# A nanobody interface on a Streptomyces acyl carrier protein

The surface covered by this nanobody (VHH) was one face of a helix and the loops on either side of it, on an acyl carrier protein from an unclassified Streptomyces. Nonpolar side chains ran from the target's N-terminal loop onto the helix, with charged residues around the margins.

Target sequence: MNDPGGFDPSALEVDEVKVNVYSAIHTVCDVRVELTESIRFEEDLQTDESVKRKVLREVGERLNISFNDSQEKDVRTVGDMVEAAKALQGR

Starting nanobody: QVQLQESGGGLVQPGGSLRLSCAASGSILNALFVGWYRQAPGKQREPVAISAPGDDINYAEPVKGRFTISRDNAQNKVYLQMNSLKPEDTAVYYCWLRYSLDEPDSWGQGTQVTVSS

Predicted complex (target, then binder):
């Protein structure tokens, strides 16, 4: 009855970028608040730039994209990261 | 691993309503997904309603407009309100939770819903 471990985001039109961003945050950070698009990495997750860069690297690996330094500086919230990742996928 | 317990299933006539409840043994606040799957006799288990990240709620096409998923993070419960039930909705309904893509799914034991014409 168990799924094989990989979630298929197309099964119910799940937003693959959001799923991978949220999963990456869960993997890298000790998340103790409800994650929403407005959550700020520094203020709400109490991370520094080093941890945020690790999240961006994790997202990049999962989605096969690469963030540059300017994009890293522009990301402040979870929503910012979702939008930056979507832009890099060409959408 | 979080344990999930469903309740609220039963026998109902077509056009009727049921509300399924799922009690979690731990916090559901940061679960990546919470949702409901169902399995009808002779068929594969299929997703019914999924609460996905970013408050994205997704329904299988046959249940759109009739079923509503909701959650109570304070009580660690997930609900499925099922209205306008049809015989085709007859199945065992399973509560489902996944904390992250790097962790395994958690499933309830299932609750039977029977819609008898």

Residues are numbered sequentially along each chain, without an antibody numbering scheme. All structures and binding effects described here came from computation, not from experiment. Each variant was made from the best design so far, called the baseline, and compared with it.

## CDR3 beside the helix

The CDR3 mutation Tyr99→Val was predicted to be tolerated, and the baseline stayed as it was. The tyrosine had only grazed target His26, and valine made no lasting contact, suggesting that the ring contributed little. Elsewhere, binder Asn30 settled against His26, while the backbone of binder Leu101 lost its hydrogen bond to target Ser23.

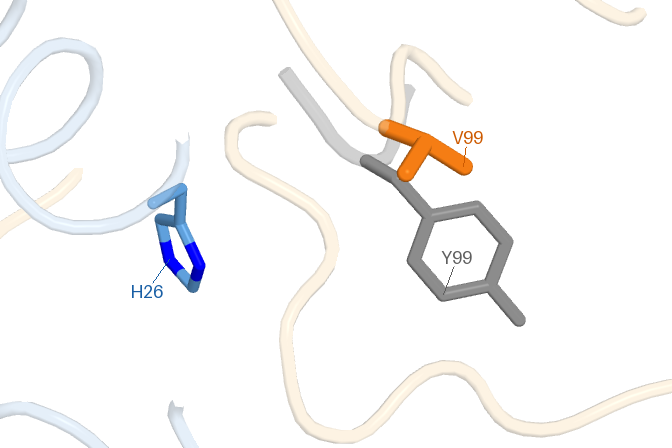
Tyr99→Val near target His26, with the old side chain in gray, the new one in orange and the target in blue. Throughout, dashed lines are the polar contacts of just the one model drawn; only those that persist from model to model count as bonds in the text.

Ser100→Asp, at the neighboring position, was predicted to strengthen binding and became the baseline. Serine had hardly reached target Ser23, whereas aspartate formed a hydrogen bond with it. A carboxylate is a good acceptor for a hydroxyl group, which may explain the gain. Binder Asn30 also came to rest on target His26. The improvement came despite the loss of the Leu101 backbone hydrogen bond and of a salt bridge between binder Asp102 and target Arg62.

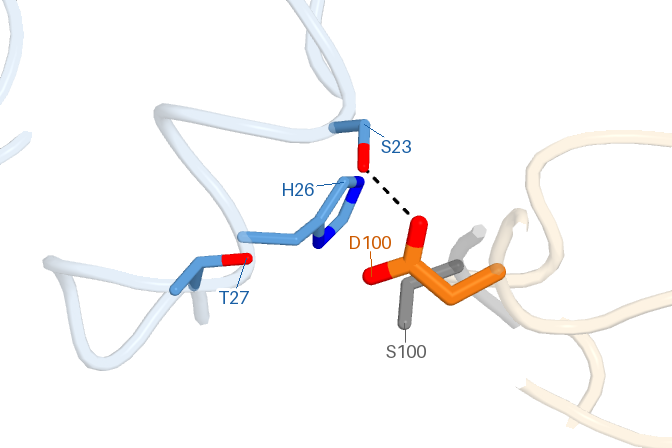
Ser100→Asp with target Ser23, His26 and Thr27.

## CDR2 and the CDR1 edge

Ile57→Thr in CDR2 left predicted binding about the same and was not kept. Neither side chain held a contact with the target, so the change in polarity had little apparent bearing on the interface.

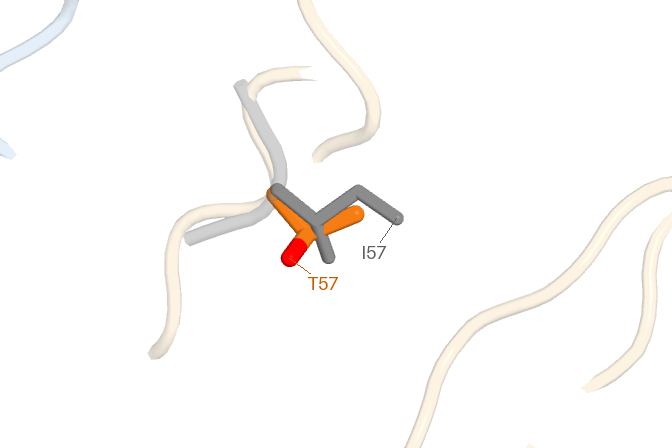
Ile57→Thr, with no target residue near enough to be drawn.

With Pro53→Ser, also in CDR2, predicted binding was weaker. Proline had lain against target Val19 and Tyr22; serine kept Tyr22, left Val19 and hydrogen-bonded to target His26. The binder made new contacts with the target loop at Arg32, Leu35 and Thr36, but its Asn30 came off His26 and its Asp56 lost a salt bridge to target Lys18. A polar hydroxyl may have been a poor exchange for nonpolar packing here, even with a hydrogen-bond partner available.

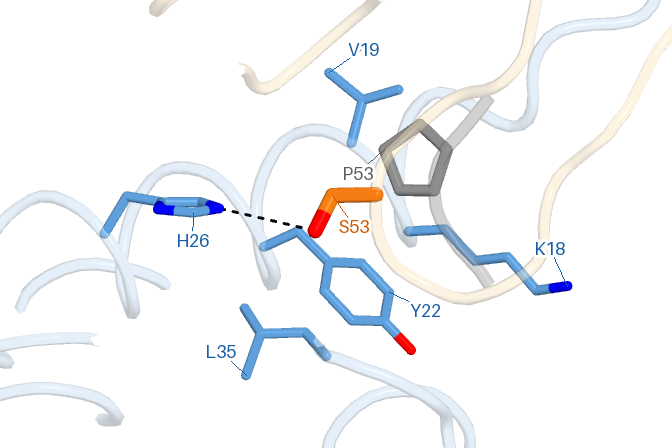
Pro53→Ser among target Lys18, Val19, Tyr22, His26 and Leu35.

The CDR1 variant Leu29→Ser performed on a par with the baseline in silico and was set aside. Leucine had rested on target Val33 and Glu34, which serine only brushed. Binder Asn30 lost its contact with target His26, while binder Arg71 gained a salt bridge to Glu34 and binder Pro47 met target Ala11. These changes may have offset one another, or the leucine's packing may have been worth little.

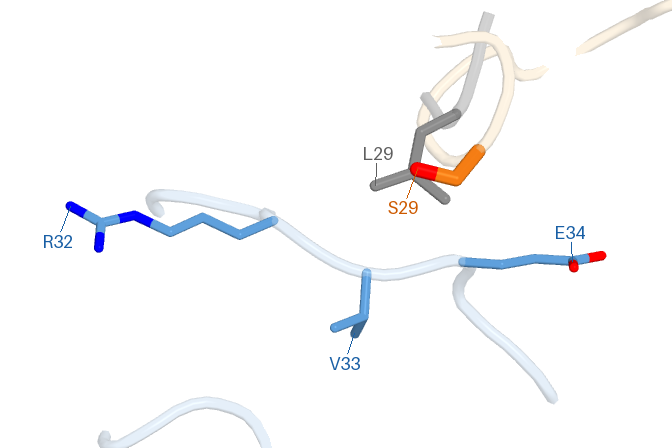
Leu29→Ser beside target Arg32, Val33 and Glu34.

## The target's N-terminal loop

Arg98→Trp in CDR3 was predicted to weaken binding. In the baseline, the arginine formed a salt bridge with target Asp3. Tryptophan gave that up and leaned on target Phe7 instead. The aromatic contact apparently did not repay the loss of a positive charge facing this acidic part of the loop.

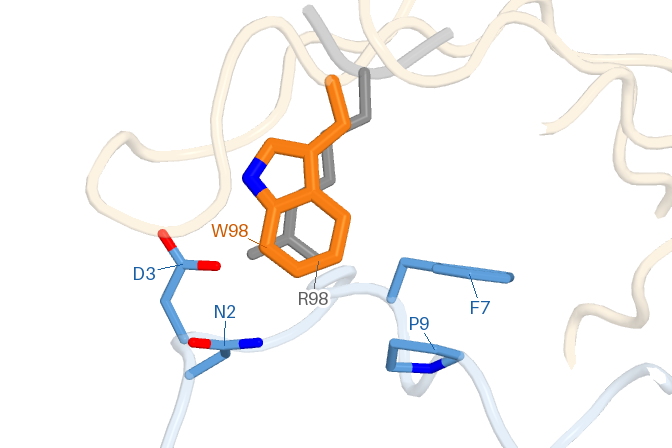
Arg98→Trp with target Asn2, Asp3, Phe7 and Pro9.

Ile50→Leu in CDR2 was predicted to be neutral, so isoleucine stayed. Both isomers packed against target Phe7 and Leu12, and an added contact between binder Phe33 and target Val14 brought no clear benefit. This hydrophobic patch seemed to accept either branching pattern.

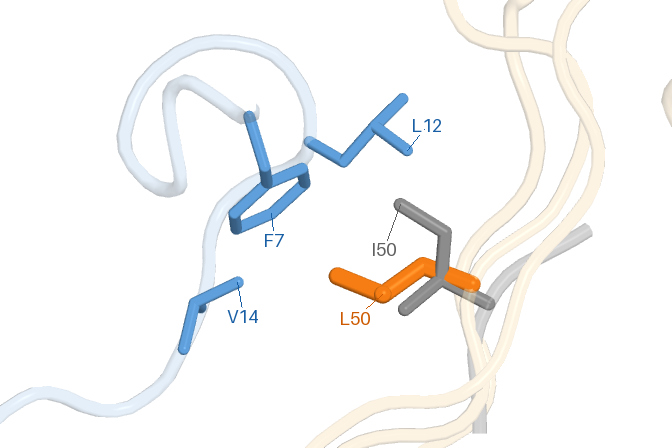
Ile50→Leu facing target Phe7, Leu12 and Val14.

The Arg98→Tyr variant underperformed the baseline in silico. Like tryptophan, tyrosine traded the salt bridge with target Asp3 for contact with target Phe7, and binder Asn58 also slipped off target Leu12. Two different aromatic residues had made the same trade with the same result, which pointed to the charge pair as the more useful interaction.

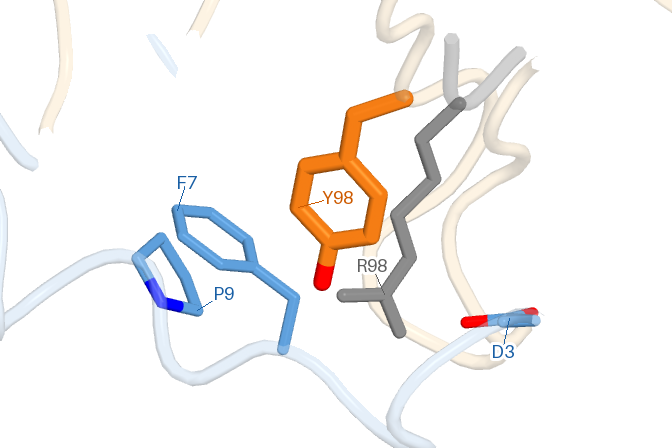
Arg98→Tyr with target Asp3, Phe7 and Pro9.

## CDR2 at the start of the helix

Pro53→Phe was predicted to be damaging. The phenyl ring lay against target Tyr22 and His26 but did not keep proline's contact with Val19. Binder Leu32 shifted onto Val19 and away from target Tyr22 and Ser23, while binder Asp55 gained a salt bridge to target Lys18 and a hydrogen bond to Tyr22. The large ring probably disturbed the neighboring packing more than those polar gains could make up for.

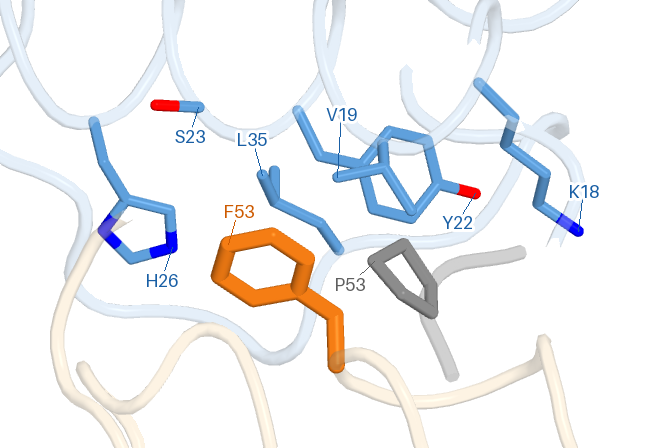
Pro53→Phe amid target residues including Lys18, Val19, Tyr22 and His26.

Predicted binding was far weaker with Asp56→Trp. The aspartate had paired with target Lys18, although it also sat near the like charge of target Asp15. Tryptophan removed both interactions and packed against target Val14. Binder Pro53 lost target Val19 and binder Asn30 lost target His26, and new hydrogen bonds to target Leu35 and Thr27 did not compensate. A bulky, uncharged ring at this charged spot may have altered how the binder sat on the helix.

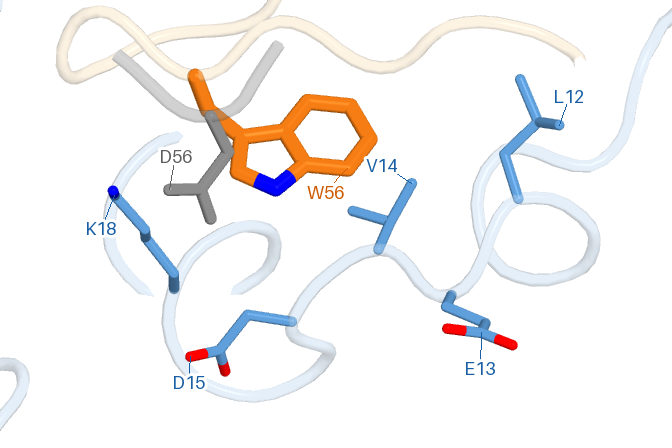
Asp56→Trp alongside target Leu12, Glu13, Val14, Asp15 and Lys18.

Asn58→His made little difference to predicted binding and was not carried forward. Asparagine had packed against target Leu12, whereas histidine only skimmed Leu12, Glu13 and Val14. Binder Leu101 also lost its contact with target Ser23. Close packing at binder position 58 therefore appeared dispensable.

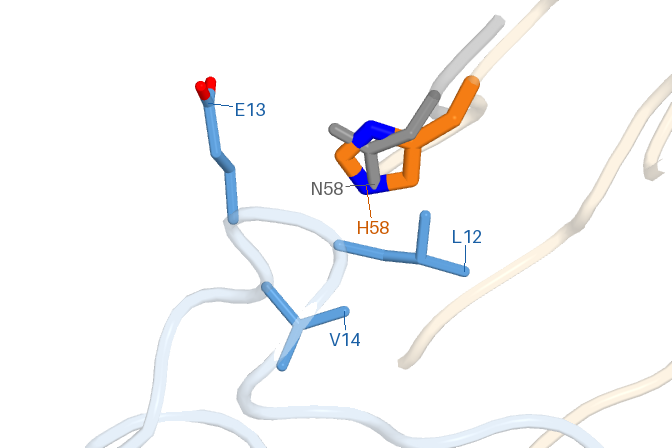
Asn58→His next to target Leu12, Glu13 and Val14.

Pro53→Ala outperformed the baseline in silico and was carried forward together with Asp100. Alanine kept the contact with target Tyr22 and let go of Val19. The backbone of binder Gly54 now hydrogen-bonded to target Lys18. Binder Asp56 lost its salt bridge with Lys18, but exchanged its unfavorable approach to the charge of target Asp15 for a hydrogen bond to that residue's backbone. Binder Leu101 came off target Ser23.

Taken with serine and phenylalanine, this suggested that position 53 suited a side chain both small and nonpolar, and that removing the proline ring let CDR2 settle more favorably. The Asp56 salt bridge disappeared with both serine and alanine, so its loss alone could not account for the serine result.

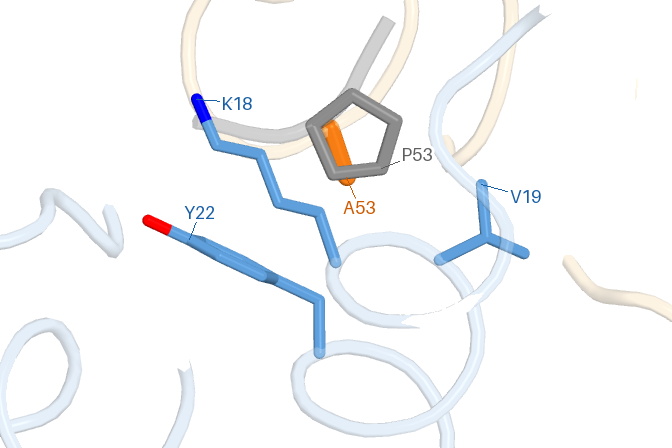
Pro53→Ala with target Lys18, Val19 and Tyr22.

## The CDR3 rim

Asp105→Glu was predicted to be tolerated, leaving the baseline unchanged. Aspartate had made only glancing contact with target Gly6 and Phe7, and the longer glutamate found no steady partner. The charge was conserved, and there seemed to be little at this peripheral position to lose.

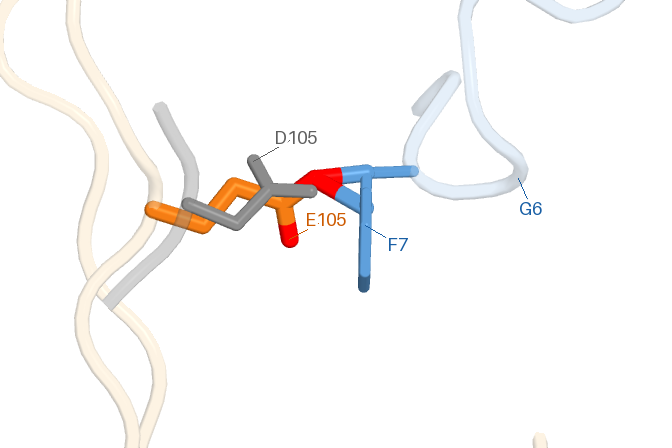
Asp105→Glu near target Gly6 and Phe7.

## CDR1 and CDR3 on the helix face

Leu32→Phe in CDR1 was predicted to weaken binding greatly. Leucine had fitted against target Val19, Tyr22 and Ser23, spanning adjacent turns of the helix. Phenylalanine kept Tyr22 and Ser23 but reached target His26 in place of Val19. A larger, flat ring probably matched this central site less well than a branched aliphatic chain, although the contact changes alone did not explain the size of the drop.

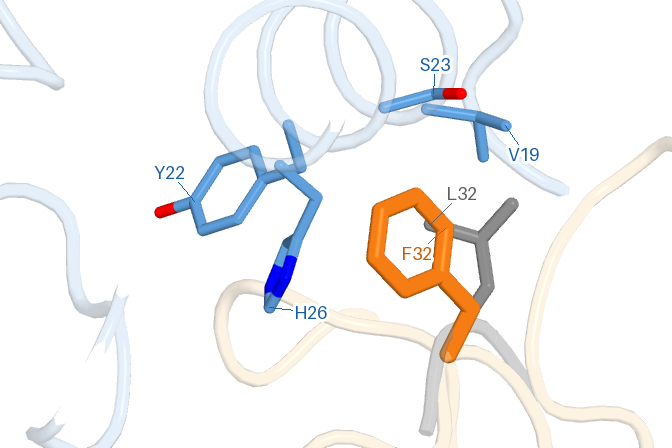
Leu32→Phe against target Val19, Tyr22, Ser23 and His26.

The CDR3 mutation Leu101→Pro was predicted to be severely damaging. Leucine had covered target Val19, but the variant could not be placed reliably on the target, so its contacts were unknown. Proline has a shorter nonpolar reach, restricts the backbone and lacks an amide hydrogen, any of which could have contributed.

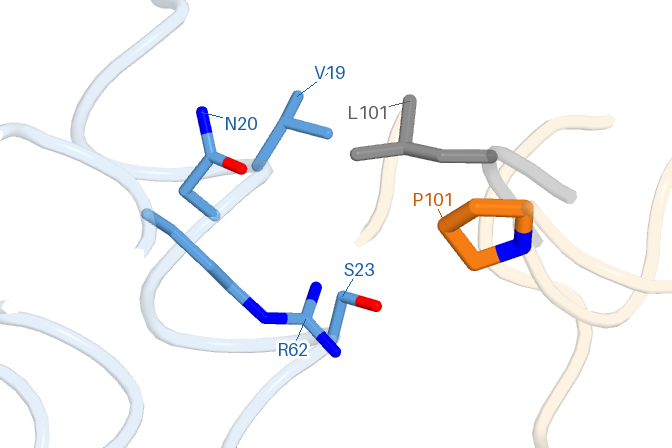
Leu101→Pro with target Val19, Asn20, Ser23 and Arg62.

Leu101→Gly underperformed the baseline by a wide margin in silico. It removed the side chain that had met target Val19, and again no dependable model of the complex emerged. Glycine loosens a backbone whereas proline stiffens it, so the simplest shared explanation was the loss of leucine's hydrophobic packing, though both could also have changed the shape of CDR3.

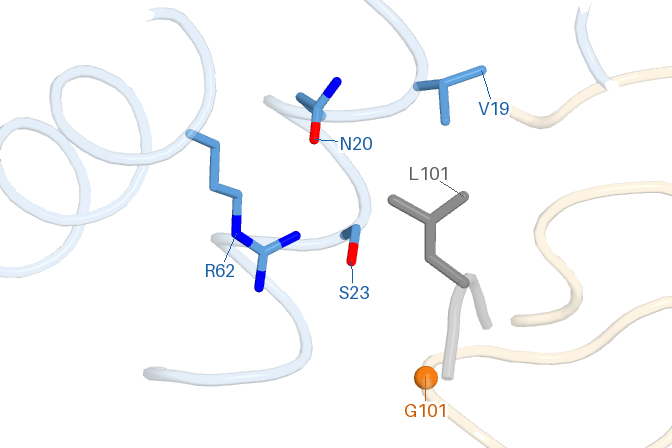
Leu101→Gly laid onto the earlier design's pose, with target Val19, Asn20, Ser23 and Arg62.

## The whole interface

The best design overall carried Pro53→Ala/Ser100→Asp. Its predicted binding was far stronger than that of the starting nanobody, and its interface was modelled with confidence.

Final nanobody: QVQLQESGGGLVQPGGSLRLSCAASGSILNALFVGWYRQAPGKQREPVAISAAGDDINYAEPVKGRFTISRDNAQNKVYLQMNSLKPEDTAVYYCWLRYDLDEPDSWGQGTQVTVSS

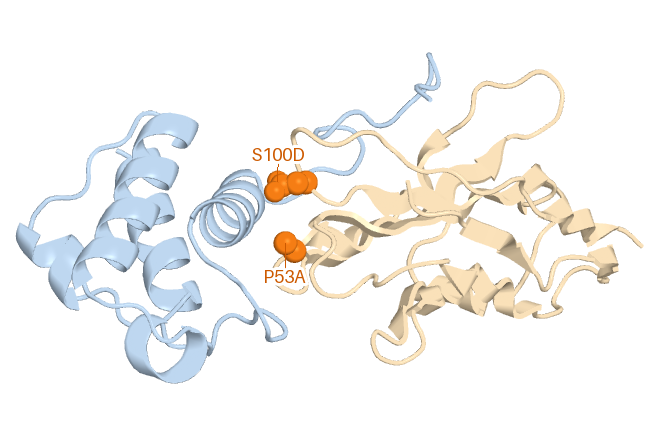
The final complex, with the target in pale blue, the binder in pale orange and the side chains changed by Pro53→Ala/Ser100→Asp as orange spheres.

## What the target surface favored

The predictions favored a nonpolar core over target Val19 and Tyr22, with leucines at binder positions 32 and 101 and a small nonpolar residue, alanine, at 53. Binder Phe33, Pro47, Ile50 and Trp96 extended that cover across target Phe7, Leu12 and Val14. Of these, only position 50 was varied, and leucine served about as well.

Around the core, the predictions favored matched polar groups: aspartate at binder position 100 for target Ser23, arginine at 98 for target Asp3, and aspartate at 56 near target Asp15 and Lys18. Binder positions 29, 57, 58, 99 and 105 each tolerated the one substitution tried. The changes to avoid were aromatic rings at 32, 53, 56 or 98, serine at 53, and proline or glycine at 101.